The target is a TonB C-terminal domain-containing protein from Betaproteobacteria.

Target sequence: MACLTVALALVGCSGPAPVSAPPAPAAPRPGASSAPPSSLGVAPAPALRSQQALERYAAQRLAEQNADRVYLGKPPDILLAVPVLRVDLHADGTVRRITVLREPRQAKDTVQLAIAAVHRGAPYGDLSRMPEPRMFVETFLFDEARRFKPRGLQ

Starting nanobody, numbered sequentially along the chain: QVQLQESGGGLVQAGGSLRLSCTASGRTSSIKSMGWFRQAPGKDREFVAAILFGVNIKDNAGSVKGRFTISRDNAKNTVYLQMNSLKPEDTAVYYCAADTGYSLRYPEDYDYWGQGTQVTVSS

Computed backbone of the complex, before any changes:
Amino acid sequence: MACLTVALALVGCSGPAPVSAPPAPAAPRPGASSAPPSSLGVAPAPALRSQQALERYAAQRLAEQNADRVYLGKPPDILLAVPVLRVDLHADGTVRRITVLREPRQAKDTVQLAIAAVHRGAPYGDLSRMPEPRMFVETFLFDEARRFKPRGLQ
Amino acid sequence: QVQLQESGGGLVQAGGSLRLSCTASGRTSSIKSMGWFRQAPGKDREFVAAILFGVNIKDNAGSVKGRFTISRDNAKNTVYLQMNSLKPEDTAVYYCAADTGYSLRYPEDYDYWGQGTQVTVSS
Repeated sequence: MACLTVALALVGCSGPAPVSAPPAPAAPRPGASSAPPSSLGVAPAPALRSQQALERYAAQRLAEQNADRVYLGKPPDILLAVPVLRVDLHADGTVRRITVLREPRQAKDTVQLAIAAVHRGAPYGDLSRMPEPRMFVETFLFDEARRFKPRGLQ
Repeated sequence: QVQLQESGGGLVQAGGSLRLSCTASGRTSSIKSMGWFRQAPGKDREFVAAILFGVNIKDNAGSVKGRFTISRDNAKNTVYLQMNSLKPEDTAVYYCAADTGYSLRYPEDYDYWGQGTQVTVSS
């Protein structure tokens, strides 16, 4: 089709510069606005300064914000599934991107359960004092009831 | 490698409704979320709504909560934005965006963008 529509046409139709949002407008981004989101009765996000602190806090946030979907104590000898996610974060601890590092062969819906749990756990601290990349990797130890324990709580 | 096409924009009186559609084509199997953003003249592009594929998570900007609903037709690679109780401040170009990484609110996190569709709400 003429508009070179197909794969190249969208690039050739130059109008959309999708990868780079238009540089002129500076949308008030939650991280960039510096508005204090914690003033509404929520404890301020802790300022985290190291990867170890982030990994520990993220596992705690996952457990706290998914309390009805986690188990405590020793994981069972045989786990239902063990998805692994990489979570990239903005400086304000909100989720930037989730990458599935390991998809289990069975109970593949546990990947989606883990992704939902990550979004429920956000934000993952004030990371403005940490260098890029701001990210953590978490392993989700799912039991037969489809509850999980973050490996970072072991 | 993903193309997005918006439709359904137009002129409507305040209090009216519109339904925007966004259809994805190309290598669509990699898409993990889609969202709507809008840009009024002289303002920055702002988040409107997003939906994660494969999970039941939808998110809306506070300014449109209760009035706008995002939904998805899995069979057609299409997301919709139902816009009710429209106000003049909803006037903007509405952009569809798609992402491979389960992103939600931030335009810089989205890999693919449509050309936009104009929505104009008259008083």

All structures and binding outcomes here are computer predictions, not measurements.

Round 1 is Gly101Thr + Tyr102Leu + Glu108Tyr in the binder's CDR3, and the predicted interaction is far weaker than at the start. Originally, Gly101 hydrogen-bonds backbone to backbone with target Ile98, Tyr102 rests against target Ile98 and Ile115, and Glu108 grazes target His90. The variant has no reliable pose, so the loss can't be traced to one swap. The start remains the working design.

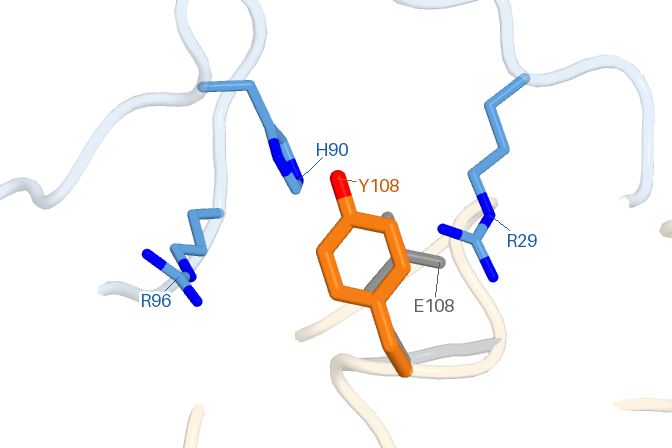
Glu108Tyr laid onto the earlier pose, with the old side chain gray, the new one orange, and target Arg29, His90 and Arg96 blue. Dashes in these pictures mark polar contacts in a single prediction; the discussion ignores those that don't recur across predictions.

Carrying Tyr102Phe + Leu104Ile + Asp109Asn in round 2, the nanobody is predicted to bind much worse. Beforehand, Leu104 lies against target His119, while Asp109 hydrogen-bonds to target His90 and leans on target Arg96. The swaps look conservative, but together they remove a hydroxyl, move a branch point and erase a charge. No convincing pose remains, and they are dropped.

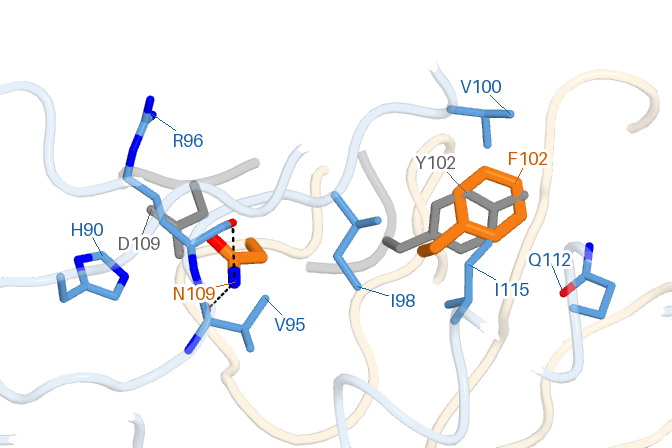
Tyr102Phe and Asp109Asn near target His90, Arg96, Ile98 and Ile115.

With Tyr106His in round 3, predicted affinity rises sharply. The tyrosine sits against target His90 and Thr94 and hydrogen-bonds to the latter. Histidine keeps that bond and the His90 contact in a shifted pose. Its smaller ring may let CDR3 settle more comfortably, though the contacts alone don't explain so large a gain. This becomes the working design.

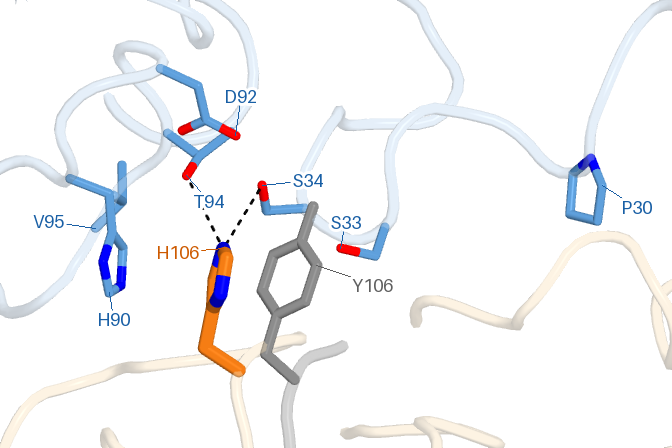
Tyr106His beside target His90, Asp92 and Thr94.

Round 4 tries Asp109Met, and the computed verdict is a badly impaired binder. Methionine can't reproduce the carboxylate's hydrogen bond to target His90 or offer a negative charge beside target Arg96. That plausibly explains why the variant can't be placed with confidence. Asp109 stays.

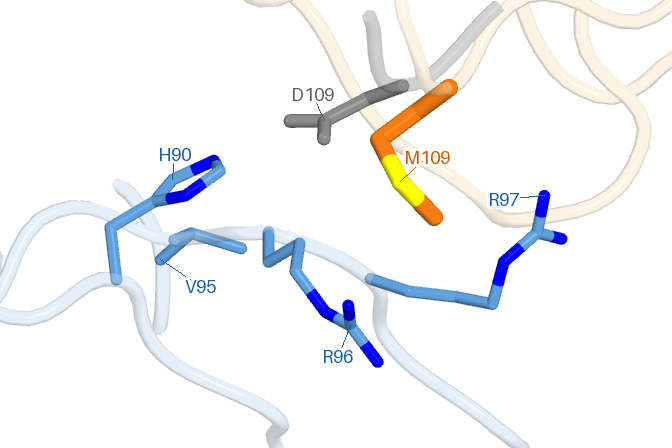
Asp109Met with target His90, Arg96 and Arg97.

In round 5, Val55Ser + Asp59Glu + Asp99Ser strengthens the modelled interaction. Val55 in CDR2 sits against target Gln112, which serine only brushes. Binder position 59 has no lasting contact either way, and Asp99, initially salt-bridged to target Arg97, hardly reaches it by now, so Ser99 gives up little. These contacts don't account for the gain, but all three swaps carry forward.

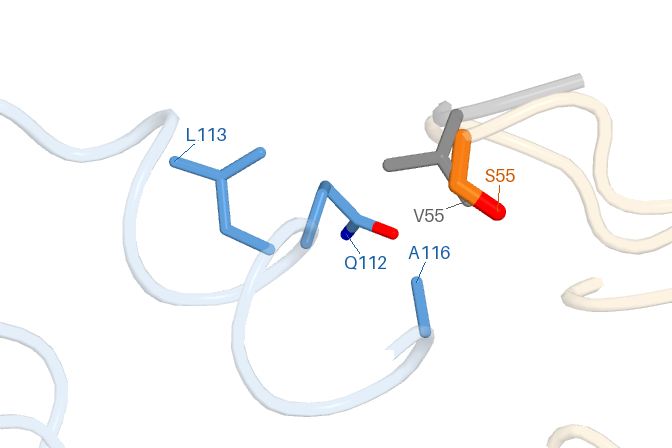
Val55Ser near target Gln112, Leu113 and Ala116.

With Glu59Asp + Tyr102Trp + His106Arg in round 6, the nanobody is expected to bind like the working design. Tryptophan still covers target Ile98 and Ile115, and leans on target Gln112 where tyrosine makes a hydrogen bond. Arg106 keeps the histidine's contacts and adds a salt bridge to target Asp92, while position 59 stays out of contact. Both CDR3 sites seem to accept larger residues, but the set isn't adopted.

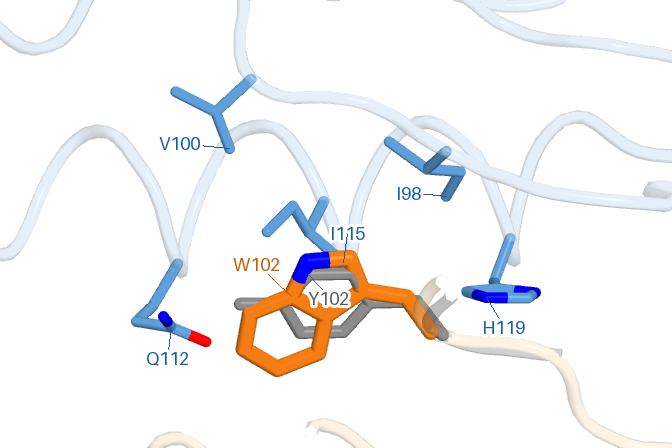
Tyr102Trp among target Ile98, Gln112, Ile115 and His119.

After Leu52Tyr + Tyr102Met + Leu104Arg in round 7, predicted affinity falls steeply. Both binder leucines normally touch target His119, so a bulky ring and a positive charge arrive around the same histidine just as position 102 loses its aromatic ring. Any of these could hurt, and there is no trustworthy pose to separate them. None is kept.

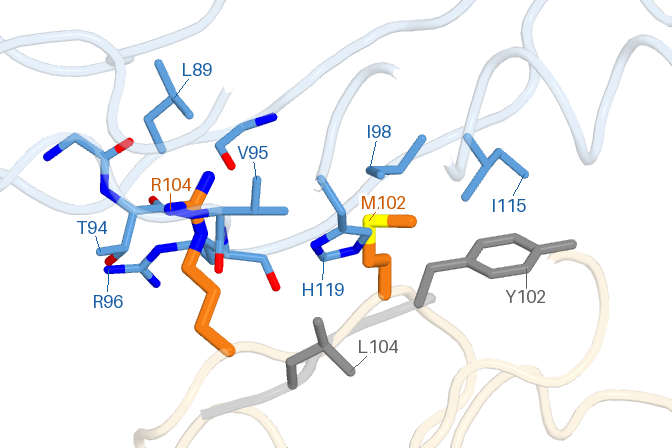
Tyr102Met and Leu104Arg laid onto the earlier pose, near target Ile98, Ile115 and His119.

Round 8 is Tyr102Glu alone, and the prediction is a much poorer binder. Glutamate still touches target Ile98 and hydrogen-bonds to target His119, but loses target Ile115 and Gln112. As the pose moves, binder Thr100, Gly101 and Ser103 lose their hydrogen bonds to the target strand from Arg96 to Ile98. A new bond from binder His106 to target Asp92 doesn't compensate. A charge probably suits the isoleucine patch poorly, and Tyr102 stays.

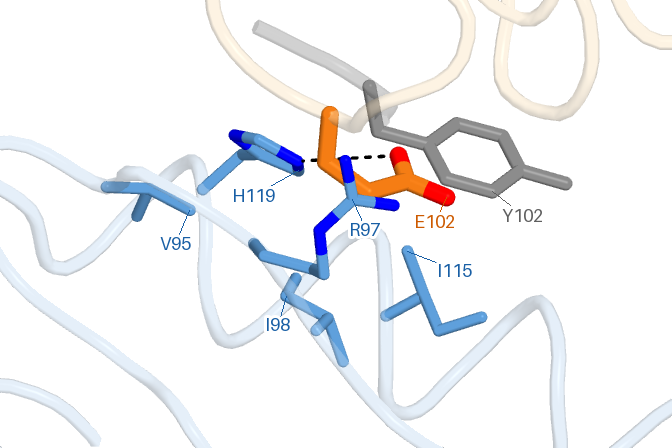
Tyr102Glu near target Ile98, Ile115 and His119, with the old binder laid onto the new pose.

The Phe53Glu + Thr100Asp + Tyr102Pro variant of round 9 loses a great deal of predicted strength. In the working design, Phe53 skims target Gln112 and Thr100 hydrogen-bonds to target Arg97. Proline removes the aromatic ring and constrains a backbone that bonds to target His119. That makes it a suspect, but with three swaps and no dependable pose, the cause stays open. The set is discarded.

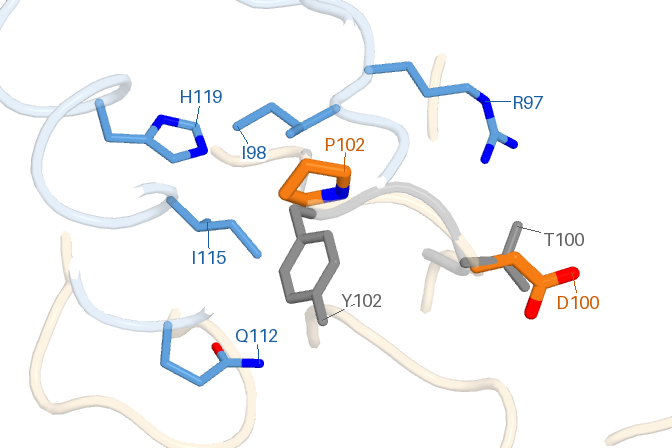
Tyr102Pro and Thr100Asp laid onto the earlier pose, by target Arg97, Ile98 and His119.

Carrying Ile57Tyr in round 10, the nanobody is predicted to bind better. Isoleucine at this CDR2 position reaches only Ala116 on the target helix, whereas tyrosine extends to its His119 and Arg120 as well. Binder Leu52 also gains contact with target Ile115 and Ala116, and binder Ser55 with target Gln112. The broad ring appears to seat CDR2 more fully along the helix, and it joins the working design.

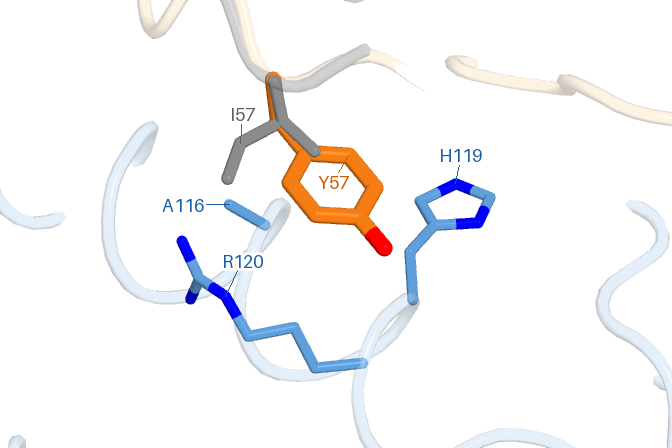
Ile57Tyr by target Ala116, His119 and Arg120, with the old binder laid onto the new pose.

As a result of Ser55Phe + Tyr57Ile + Asp109Glu in round 11, computed affinity drops a long way. The swaps add bulk beside target Gln112, take the tyrosine off the helix and lengthen the acid that bonds to target His90. Undoing round 10 probably contributes, although no credible pose emerges to show it. The working design is unchanged.

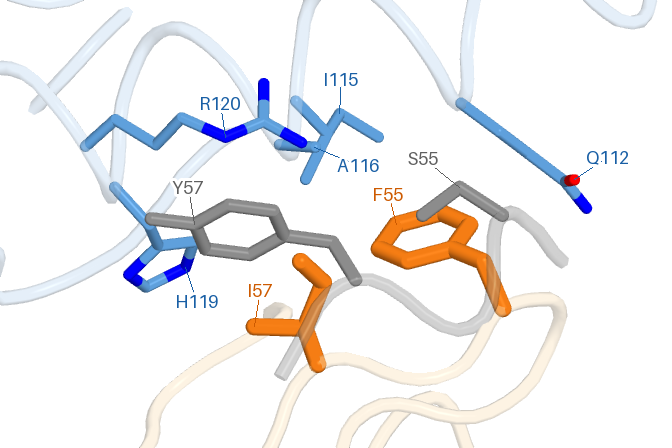
Tyr57Ile and Ser55Phe with target Gln112, Ala116, His119 and Arg120.

For Ser55Asp in round 12, the predicted verdict is an equivalent binder. Aspartate sits against target Gln112 as serine does, while binder Tyr102 loses its hydrogen bond to that glutamine. This suggests the bond is worth little. Ser55 is retained.

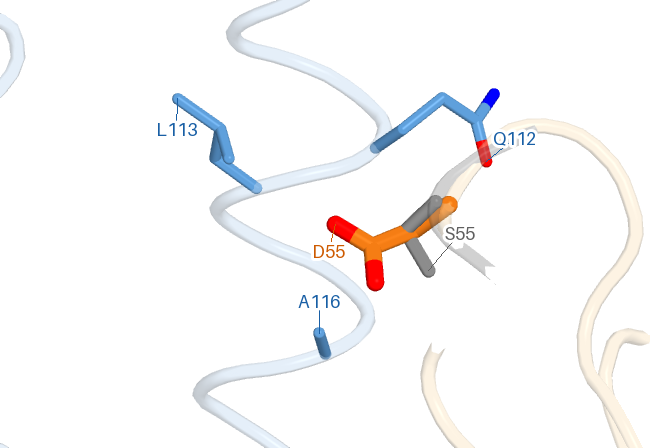
Ser55Asp beside target Gln112, Leu113 and Ala116.

In round 13, Tyr102Phe keeps the modelled strength of the working design. The pose shifts and the bond to target Gln112 goes, but the ring still covers target Ile98 and Ile115 and the backbone still bonds to target His119. The ring seems to matter more than its hydroxyl, which turns suspicion in round 2 toward the other swaps. Tyr102 remains.

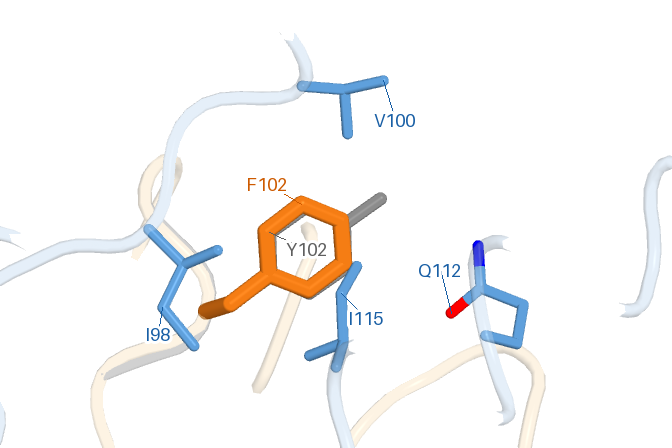
Tyr102Phe near target Ile98, Gln112 and Ile115, with the old binder laid onto the new pose.

With Asp109Thr in round 14, the nanobody is expected to bind worse. Threonine stays against target Arg96 in a shifted pose but loses the hydrogen bond to target His90. A small polar side chain apparently can't replace aspartate's charge and geometry, so the swap is rejected.

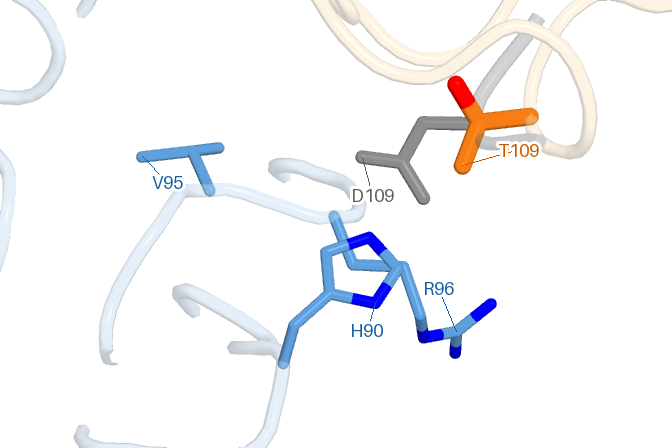
Asp109Thr with target His90, Val95 and Arg96.

Under Gly54Lys + Gly101Asp + Pro107Ser in round 15, predicted affinity holds. Lys54 makes fuller contact with target Gln112 than glycine does, Asp101 keeps the backbone bond to target Ile98 while meeting target Arg97, and position 107 still has no steady partner. Meanwhile the pose shifts, binder Thr100 loses its bond to that arginine, and target Gln112 loses its contact with binder Ser55 and its bond to binder Tyr102. Gains and losses may cancel, and nothing carries forward.

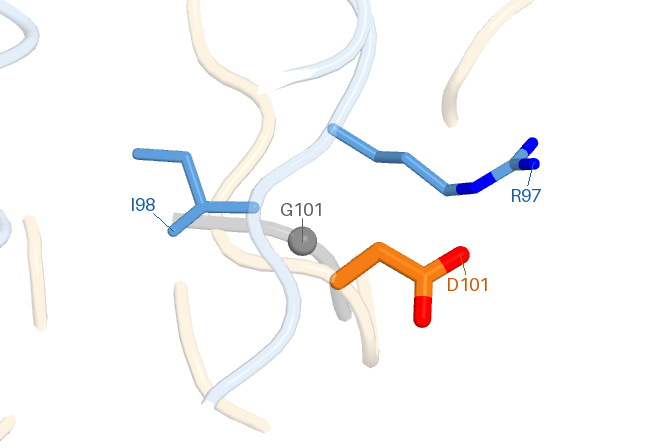
Gly101Asp beside target Arg97 and Ile98.

Round 16 brings Gly54Ala + Tyr57Thr + Leu104Tyr, which comes out as a far weaker predicted binder. Threonine is probably too short to span target Ala116, His119 and Arg120 as tyrosine does. A ring at 104 could crowd that histidine, and Ala54 adds a methyl near target Gln112. Without a reliable pose these remain guesses, and the swaps are set aside.

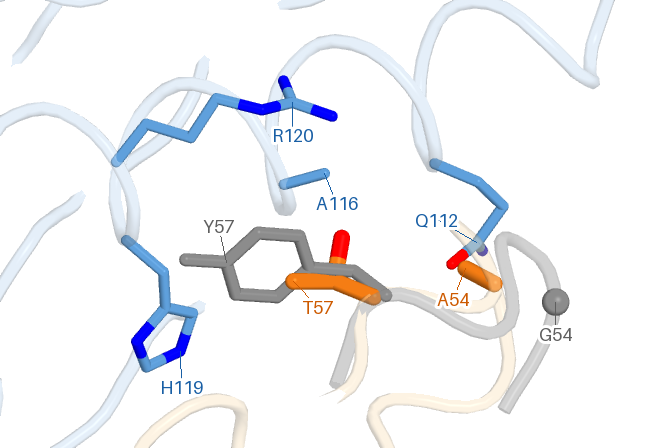
Tyr57Thr and Gly54Ala laid onto the earlier pose, near target Gln112, Ala116, His119 and Arg120.

In round 17, Tyr102Asp weakens the computed interaction. Aspartate still touches target Ile98 and Ile115 and keeps the backbone bond to target His119, but loses the bond to target Gln112. The shifted pose also loosens binder Leu52 from target Ala116 and binder His106 from target Thr94. Again an acid seems a poor match for this nonpolar patch, though the strand hydrogen bonds survive, perhaps explaining a milder loss than with glutamate. It isn't kept.

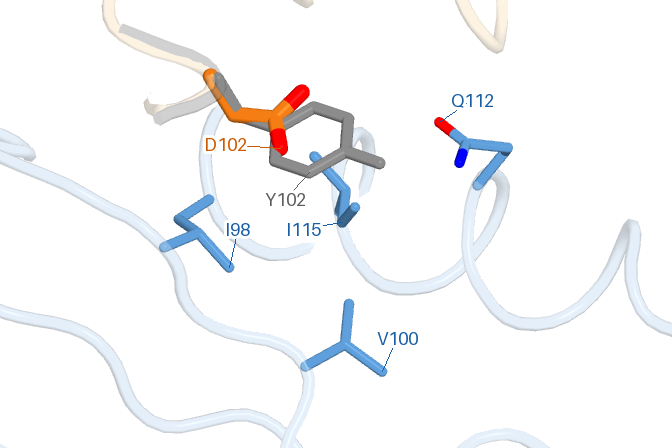
Tyr102Asp among target Ile98, Val100, Gln112 and Ile115.

Carrying His106Ser + Glu108Tyr + Asp109Glu in round 18, the nanobody is predicted to bind far worse. All three original residues touch target His90. In the shifted pose, Ser106 only grazes it and no longer bonds to target Thr94, Tyr108 has no steady contact, and Glu109 trades the histidine for a salt bridge with target Arg96. Binder Thr100 and Tyr102 also lose bonds to target Arg97 and Gln112, respectively. The salt bridge apparently can't repay all this, and the set is dropped.

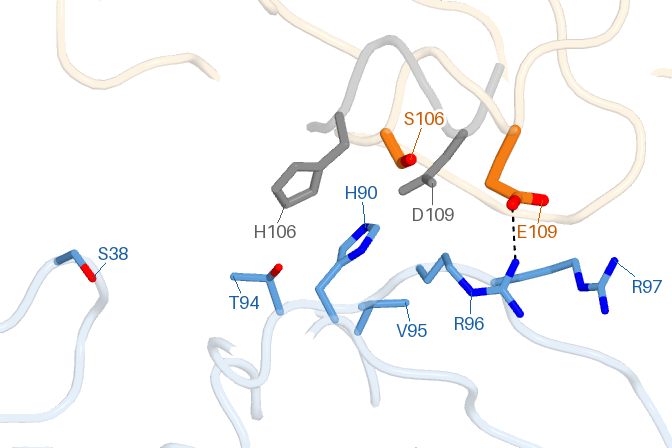
Asp109Glu and His106Ser near target His90, Thr94, Arg96 and Arg97.

The best design overall is the one from round 10, which carries Val55Ser + Ile57Tyr + Asp59Glu + Asp99Ser + Tyr106His. It has a confidently modelled interface and is predicted to bind far better than the start.

Final sequence: QVQLQESGGGLVQAGGSLRLSCTASGRTSSIKSMGWFRQAPGKDREFVAAILFGSNYKENAGSVKGRFTISRDNAKNTVYLQMNSLKPEDTAVYYCAASTGYSLRHPEDYDYWGQGTQVTVSS

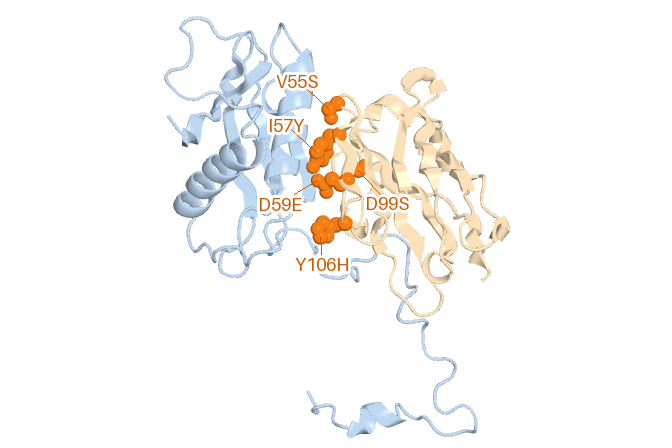
The whole final complex, with the target pale blue, the binder pale orange and the side chains that differ from the start as orange spheres.

The predictions favor a binder that covers three areas of this target. Along the target strand from Arg96 to Ile98, binder Thr100, Gly101 and Ser103 supply hydrogen bonds, and position 102 needs an aromatic ring bridging target Ile98 and Ile115. Tyrosine and phenylalanine both serve, as does tryptophan in the one combination tried. On the target helix, they favor tyrosine at binder position 57, with Leu52 and Leu104 against target His119, although those leucines are never tested alone. Around target His90, they prefer histidine to tyrosine at binder position 106, and aspartate at 109.

Binder position 55 takes serine or aspartate about equally. The things to avoid are an acid at 102, replacing Asp109, and combined swaps that disturb the contacts around target His90 or His119. An added salt bridge is no guarantee of better predicted binding.